Tuning a minibinder against a bacterial DUF2000 family protein

The starting design is an 89-residue minibinder that lays its first and fourth helices against a mostly helical patch of its target, a bacterial DUF2000 family protein.

Target sequence: MKCVILINEELPLGLIANTSAVLAMSIGKKYDHLIGCDVEDQDGVIHPGITQIPIPLLKGNDELLKTIRTRILNKEVNDVYMIDFCNMAQKSKNYDQYMIRMKATPTEKLSYLGIGLCGPEKAVNKLTGSLPLLR

Starting binder sequence: HRIPTSEELLELLAKQADELGPQVKRLMAEIDGNASSDEEAEAIGERVYQDAKAENAGIKDPDRREDVFDLMELAKVLALDVFRKKRAQ

The two are predicted to dock like this:
Amino acid sequence: MKCVILINEELPLGLIANTSAVLAMSIGKKYDHLIGCDVEDQDGVIHPGITQIPIPLLKGNDELLKTIRTRILNKEVNDVYMIDFCNMAQKSKNYDQYMIRMKATPTEKLSYLGIGLCGPEKAVNKLTGSLPLLR
Amino acid sequence: HRIPTSEELLELLAKQADELGPQVKRLMAEIDGNASSDEEAEAIGERVYQDAKAENAGIKDPDRREDVFDLMELAKVLALDVFRKKRAQ
């Protein structure tokens, strides 16, 4: 199991952070077993479990994100979960607006701030293996 | 959760208490009452959309004004989808 987040590197820091958090929430819901057990520190304080695997953020741009998304939809790899955060999500003030905006917008007019990918390591590496970390 | 249909999303817009609700109801009523073909529905939808923009051009906040215009245009797209699907049955 490998999970990565691809982010449009040109986004301001606040949008990078928010986009990553939104995508990670959906990954965590889909693969709730990635969350480890609660842990106890030396003073006996309990800390809720966190992800058991790293979720690296990789550099992308809108064109690359569209290309990778299209490759997954065209089934060039199998068993890869994909979650996106697009321009219509960014514009929406609530989830009702998001549903409305997406229903009325053809796929070709969407642009992506980020995508999250989770699946077999070989499949995820085939799509993203050459991409640098976002730094 | 079921994915909402265009009709369900259009009804959600029509029930809003702000400027959008009455305009979306008007859009639905004008198409339902007057269109006999996809071409007529498209013309009516565009006319109601342009009228809604004109009636709301006085909104001073440009972000809110753009949001109202966007949502009316999207409502037009949904209303046309609903009309076309009814005719295909």

None of these binders has been made or assayed, so every structure and binding effect is a prediction.

Below, residues numbered 91 and above belong to the target, and the rest to the binder. On binder helix 1, L9 rests against the target's M99, I100 and K103, and L13 against I100, while the loop residue P4 meets M99. On helix 4, D67 forms salt bridges with K93 and R101, and D70 with K91 and R101. Further along, L74, V77 and L78 gather around A104, and K85 sits near the similarly charged K103.

Each step makes substitutions in the reference, the best design so far, which is initially the starting design.

1. Problem: Is L9Y/L74M predicted to give the target a stronger partner than the reference? Solution: No, an equivalent one, so the reference stays. Y9 keeps leucine's contacts with the target's M99, I100 and K103, and M74 still lies against R101 and A104. Binder L12 and Q16 gain contact with I100 while P4 leaves M99. The new side chains seem to do much the same job as the old.

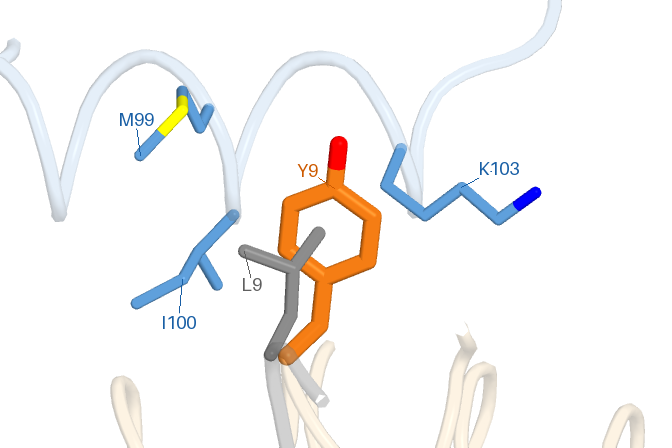
L9Y beside target M99, I100 and K103, with the old side chain gray, the new one orange and target residues blue. These views use one predicted model apiece and draw its polar contacts as dashes; a bond that most other predictions lack is treated as absent in the text.

2. Problem: What is the expected affinity change for L78Y? Solution: None to speak of, and it is not kept. The helix 4 leucine touches target K103 and A104; tyrosine retains K103 and hydrogen-bonds to the backbone of I100 and A104. Binder Q16 gains hydrogen bonds to N94 and Q97, but L74 and V77 lose A104, so gains and losses may cancel.

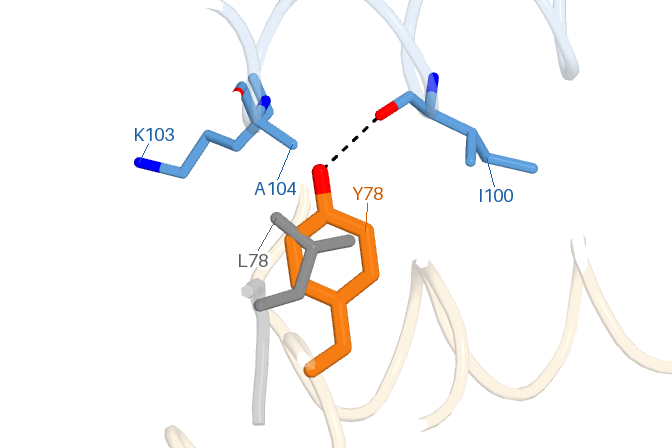
L78Y with target I100, K103 and A104.

3. Problem: Would L13Y/L74I tighten or loosen the modelled grip on the target? Solution: Loosen it greatly, and the pair is dropped. In the reference, L13 meets target I100, and L74 meets R101 and A104. The variant cannot be placed reliably on the target, and this step alone cannot say which substitution is responsible.

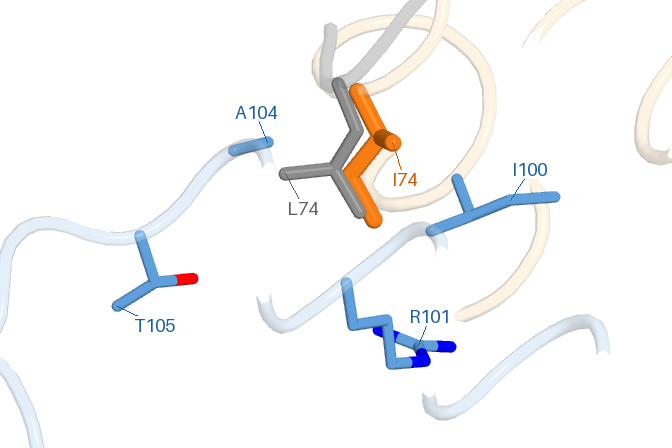
The L74I substitution of this pair, with target I100, R101, A104 and T105.

4. Problem: Does L74I alone make a stronger predicted partner? Solution: No, a comparable one, and the reference holds. Isoleucine keeps target R101 and A104 and adds I100, while binder L71 gains R101 and L78 loses A104. Since this branched side chain is tolerated, L13Y becomes the likely cause of the loss in step 3.

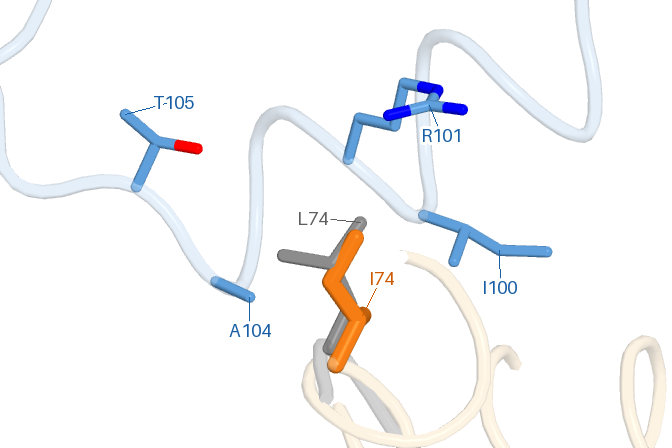
L74I alone, with target I100, R101, A104 and T105.

5. Problem: How is affinity expected to change with S6N? Solution: Hardly at all, so serine stays. Either residue at this helix 1 position only grazes target K103. The binder shifts, bringing L12 and Q16 onto I100 in place of L9; D67 trades K93 for K91, and D70 loses its bridge to R101. The rearrangement brings no apparent advantage.

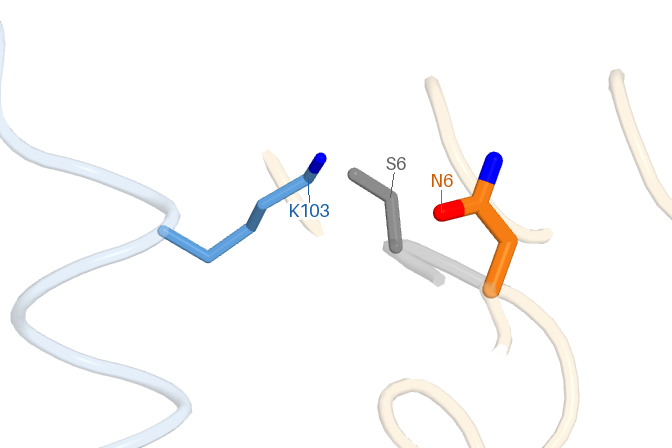
S6N near target K103.

6. Problem: Would L12F/L71R tighten or loosen the predicted hold? Solution: Loosen it sharply, and neither is kept. Binder L12 only brushes target D96, as L71 does Q97 and R101, and the variant has no dependable bound arrangement. A bulky ring beside D96 or a positive charge beside R101 could be at fault, but the two cannot be separated here.

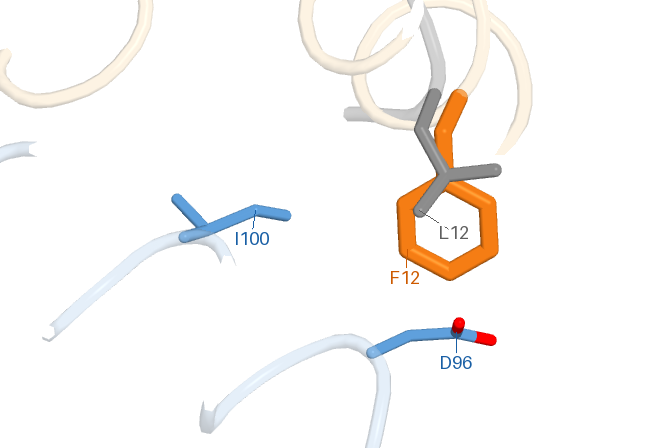
L12F with target D96 and I100.

7. Problem: Is D70N computed to give the target a stronger partner? Solution: No, an equivalent one, leaving the reference unchanged. The neutral amide replaces salt bridges to target K91 and R101 with a hydrogen bond to R101. Binder Q16 gains a hydrogen bond to Q97, and L74 loses A104. The charge at position 70 appears dispensable in this setting.

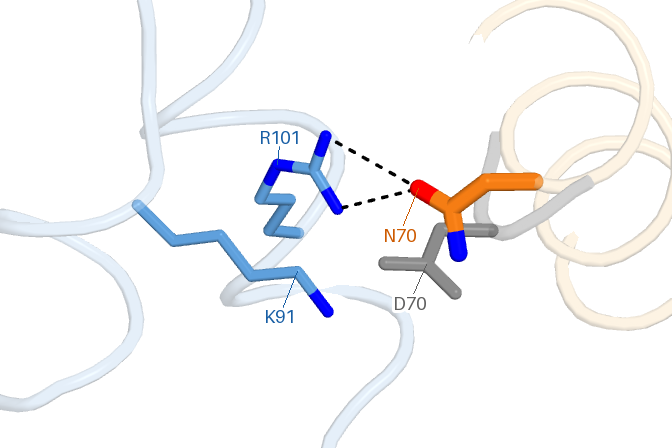
D70N with target K91 and R101.

8. Problem: What affinity change is predicted for L9W? Solution: A large decrease, so leucine stays. L9 nestles against target M99, I100 and K103, whereas the tryptophan variant finds no convincing placement. Tyrosine is accepted here in step 1, which suggests that the trouble is the larger double ring rather than aromatic character itself.

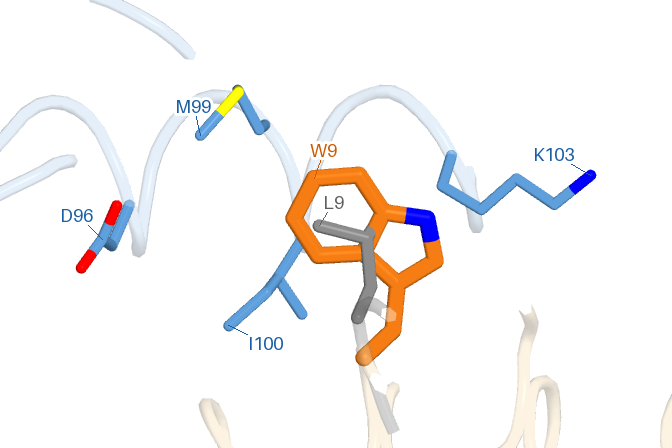
L9W with target D96, M99, I100 and K103.

9. Problem: Would L13K tighten or loosen the computed grip? Solution: Loosen it, and it is discarded. L13 offers target I100 a nonpolar surface on helix 1, and with lysine the binder's position becomes uncertain. A charged side chain is probably a poor substitute beside this hydrophobic residue, since taking a charge out of water is costly.

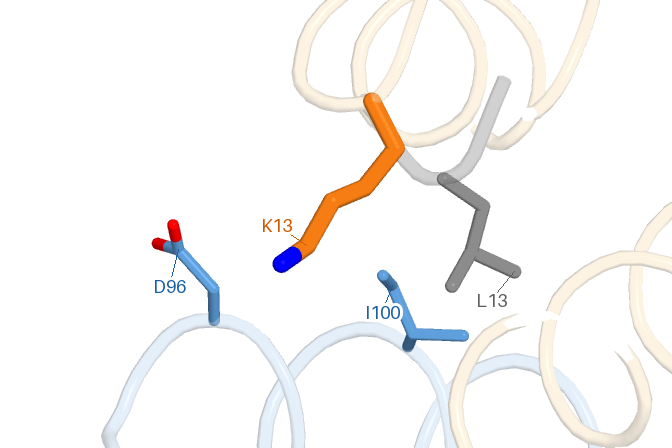
L13K with target D96 and I100.

10. Problem: Should we expect a stronger partner from L12N? Solution: No, a similar one, and the reference stands. Where leucine scarcely reaches target D96, asparagine hydrogen-bonds to it and lies against both D96 and I100, although binder L74 loses A104. The new bond may do little more than replace bonds to water.

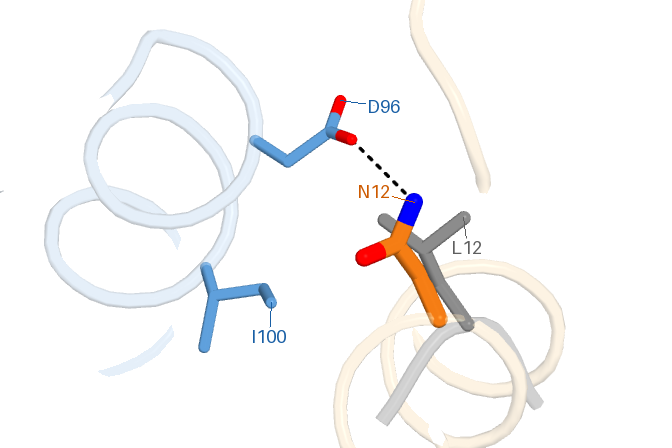
L12N with target D96 and I100.

11. Problem: What is the expected affinity change for D67E? Solution: An increase, and this variant becomes the reference. Aspartate bridges target K93 and R101; glutamate gives up R101, keeps the K93 bridge, settles against that lysine and hydrogen-bonds to Q97. Binder Q16 also gains hydrogen bonds to N94 and Q97. With the charge unchanged, the extra methylene probably lets helix 4 engage this region more comfortably.

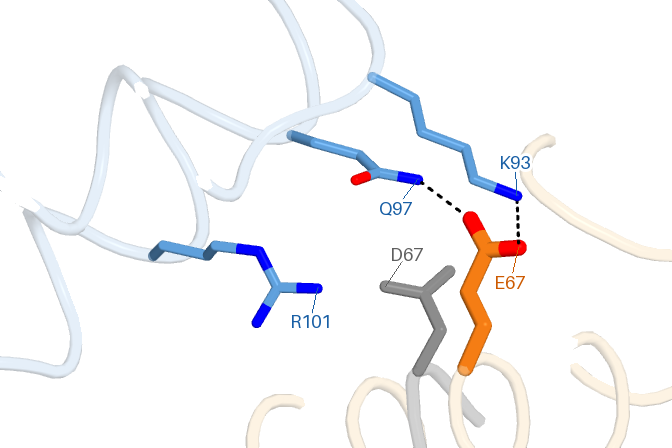
D67E with target K93, Q97 and R101.

12. Problem: Would L13F/L78Q tighten or loosen the modelled hold? Solution: Loosen it severely, so both leucines stay. They cover target I100, K103 and A104, and no trustworthy complex emerges without them. A ring at position 13 is again suspect, though polar glutamine at 78 may share the blame.

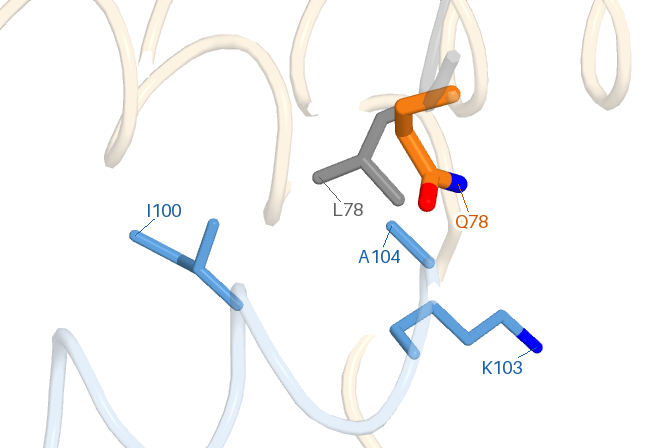
L78Q with target I100, K103 and A104.

13. Problem: Does Q16H/V77T give the target a stronger predicted partner? Solution: No, a weaker one, which is set aside. The binder's loop residue Q16 hydrogen-bonds to target N94 and Q97, whereas histidine merely skims D96. T77 keeps valine's contact with A104. The contacts point toward position 16, but threonine's added polarity could also matter.

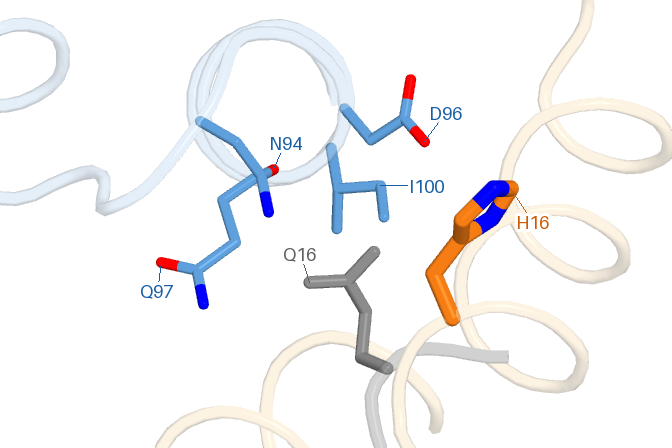
Q16H with target N94, D96, Q97 and I100.

14. Problem: What happens to expected affinity with L13Y/E67D? Solution: It falls steeply, and the reference keeps L13 and E67. Their contacts with target I100, K93 and Q97 give way to an unresolved binding mode. Because E67D undoes step 11, this is the starting design with only L13Y added, strengthening the inference that tyrosine fits poorly against I100.

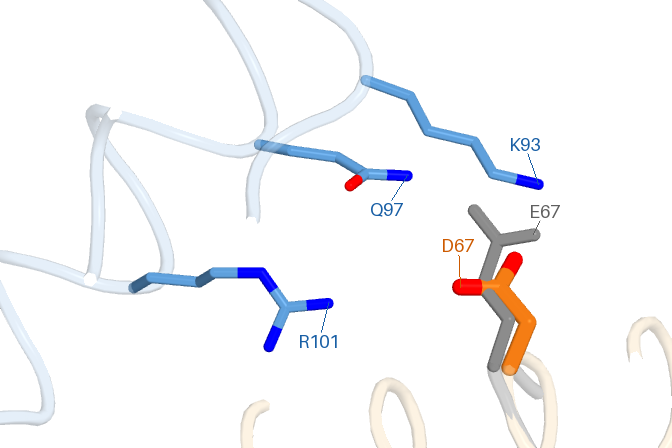
E67D with target K93, Q97 and R101, the variant overlaid on the earlier design's pose.

15. Problem: Would Q16W tighten or loosen the predicted grip? Solution: Loosen it, so glutamine remains. Tryptophan leans against target N94 and Q97 without glutamine's hydrogen bonds. Binder E67 also loses its bond to Q97, and L12 its contact with D96. A large ring seems ill suited to this polar patch.

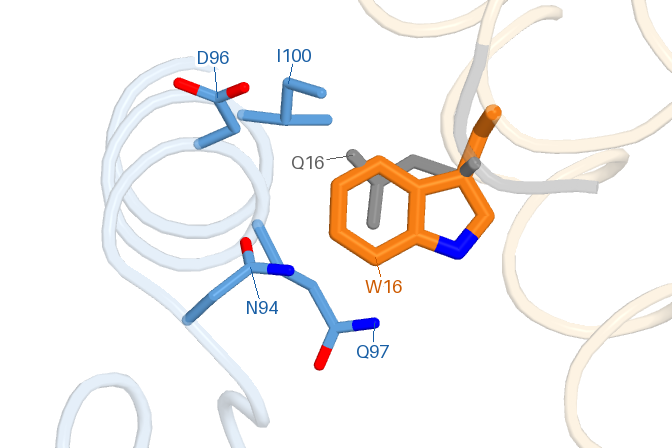
Q16W with target N94, D96, Q97 and I100.

16. Problem: Is L9V modelled as a stronger partner than the reference? Solution: No, a weaker one, and it is not adopted. The shorter valine retains target I100 and K103 but misses M99, and binder Q16 loses its bond to N94. New contacts, including a backbone hydrogen bond between P4 and K103, do not compensate. Position 9 apparently needs enough length to reach M99.

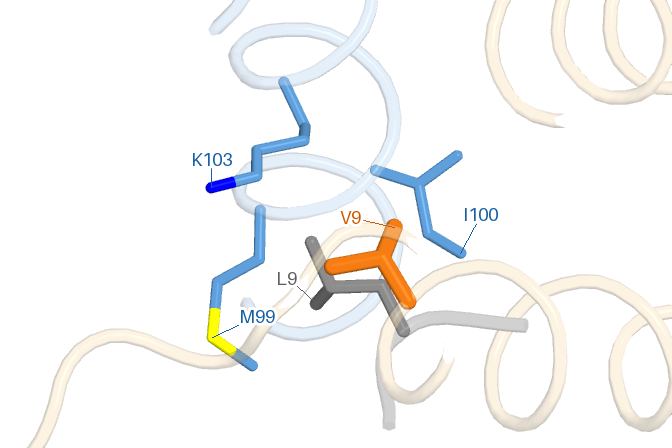
L9V with target M99, I100 and K103.

17. Problem: What affinity change is computed for K85R? Solution: Nothing appreciable, so lysine stays. Arginine leaves a positive charge on helix 4 close to target K103, and any repulsion presumably persists.

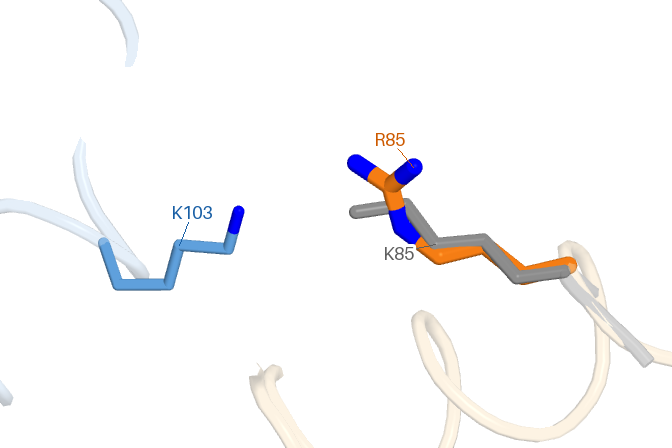
K85R near target K103.

18. Problem: Would P4K tighten or loosen the modelled grip? Solution: Tighten it, and P4K joins D67E in the reference. Proline and lysine both rest against target M99, so the contacts do not explain the gain. A change in the loop's flexibility is one possibility.

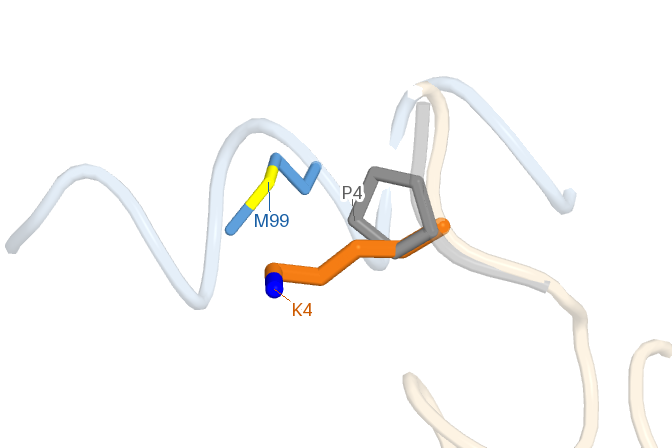
P4K beside target M99.

19. Problem: Is D70E/L74S predicted to give the target a stronger partner? Solution: Yes, and both substitutions enter the reference. D70 by now bridges only target K91, while the longer glutamate reaches R101 too. Serine largely gives up leucine's contacts with I100, R101 and A104, and binder L71 settles against Q97 and R101. The gain comes despite Q16 losing its hydrogen bonds, L12 leaving D96 and R64 approaching the positive K93. Better reach at position 70 may help, as may extra room at 74, but neither is tried alone.

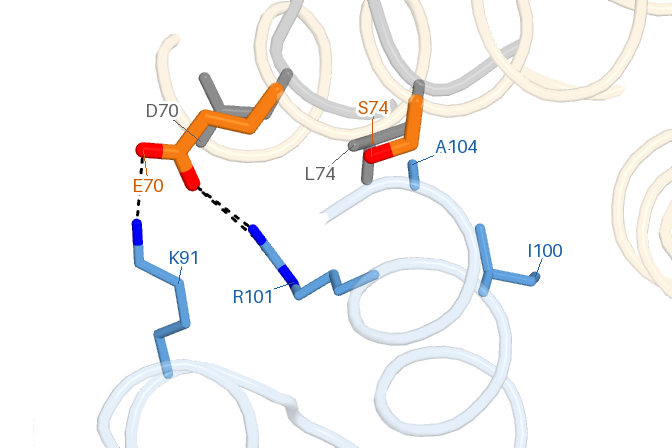
D70E/L74S with target K91, I100, R101 and A104.

The best design overall is P4K/D67E/D70E/L74S, which has a confidently modelled interface and is predicted to bind far better than the starting design.

Final binder sequence: HRIKTSEELLELLAKQADELGPQVKRLMAEIDGNASSDEEAEAIGERVYQDAKAENAGIKDPDRREEVFELMESAKVLALDVFRKKRAQ

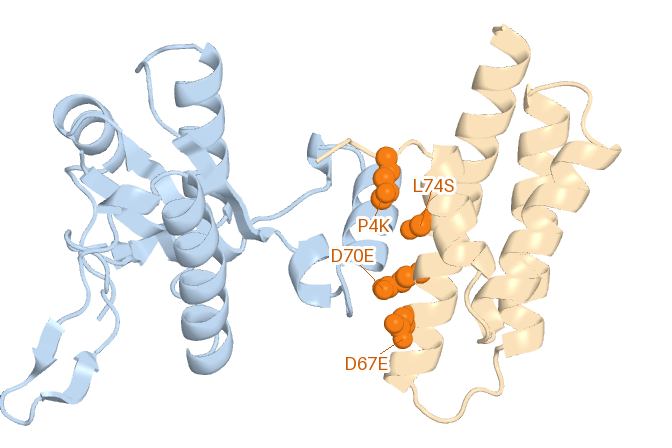
The whole final complex, with the target pale blue, the binder pale orange and side chains that differ from the start as orange spheres.

What does this target want from a binder? The predictions favor medium-sized nonpolar side chains against its M99, I100, K103 and A104, supplied by binder L9 and L13 on helix 1 and V77 and L78 on helix 4. Position 13 looks especially demanding, since every variant that replaces its leucine fares worse. Position 9 accepts leucine or tyrosine, while valine seems too short and tryptophan too large.

Beside that patch, the predictions favor glutamates at binder positions 67 and 70, facing the target's K91, K93, Q97 and R101, with L71 alongside. The support for E70 comes only together with a small serine at 74. Lysine is preferred to proline at position 4, for unclear reasons, and glutamine is the safest residue tried at 16, although its hydrogen bonds are not indispensable. The models argue against a ring or a positive charge at 13, tryptophan at 9 or 16, and assuming that an added hydrogen bond must improve a design.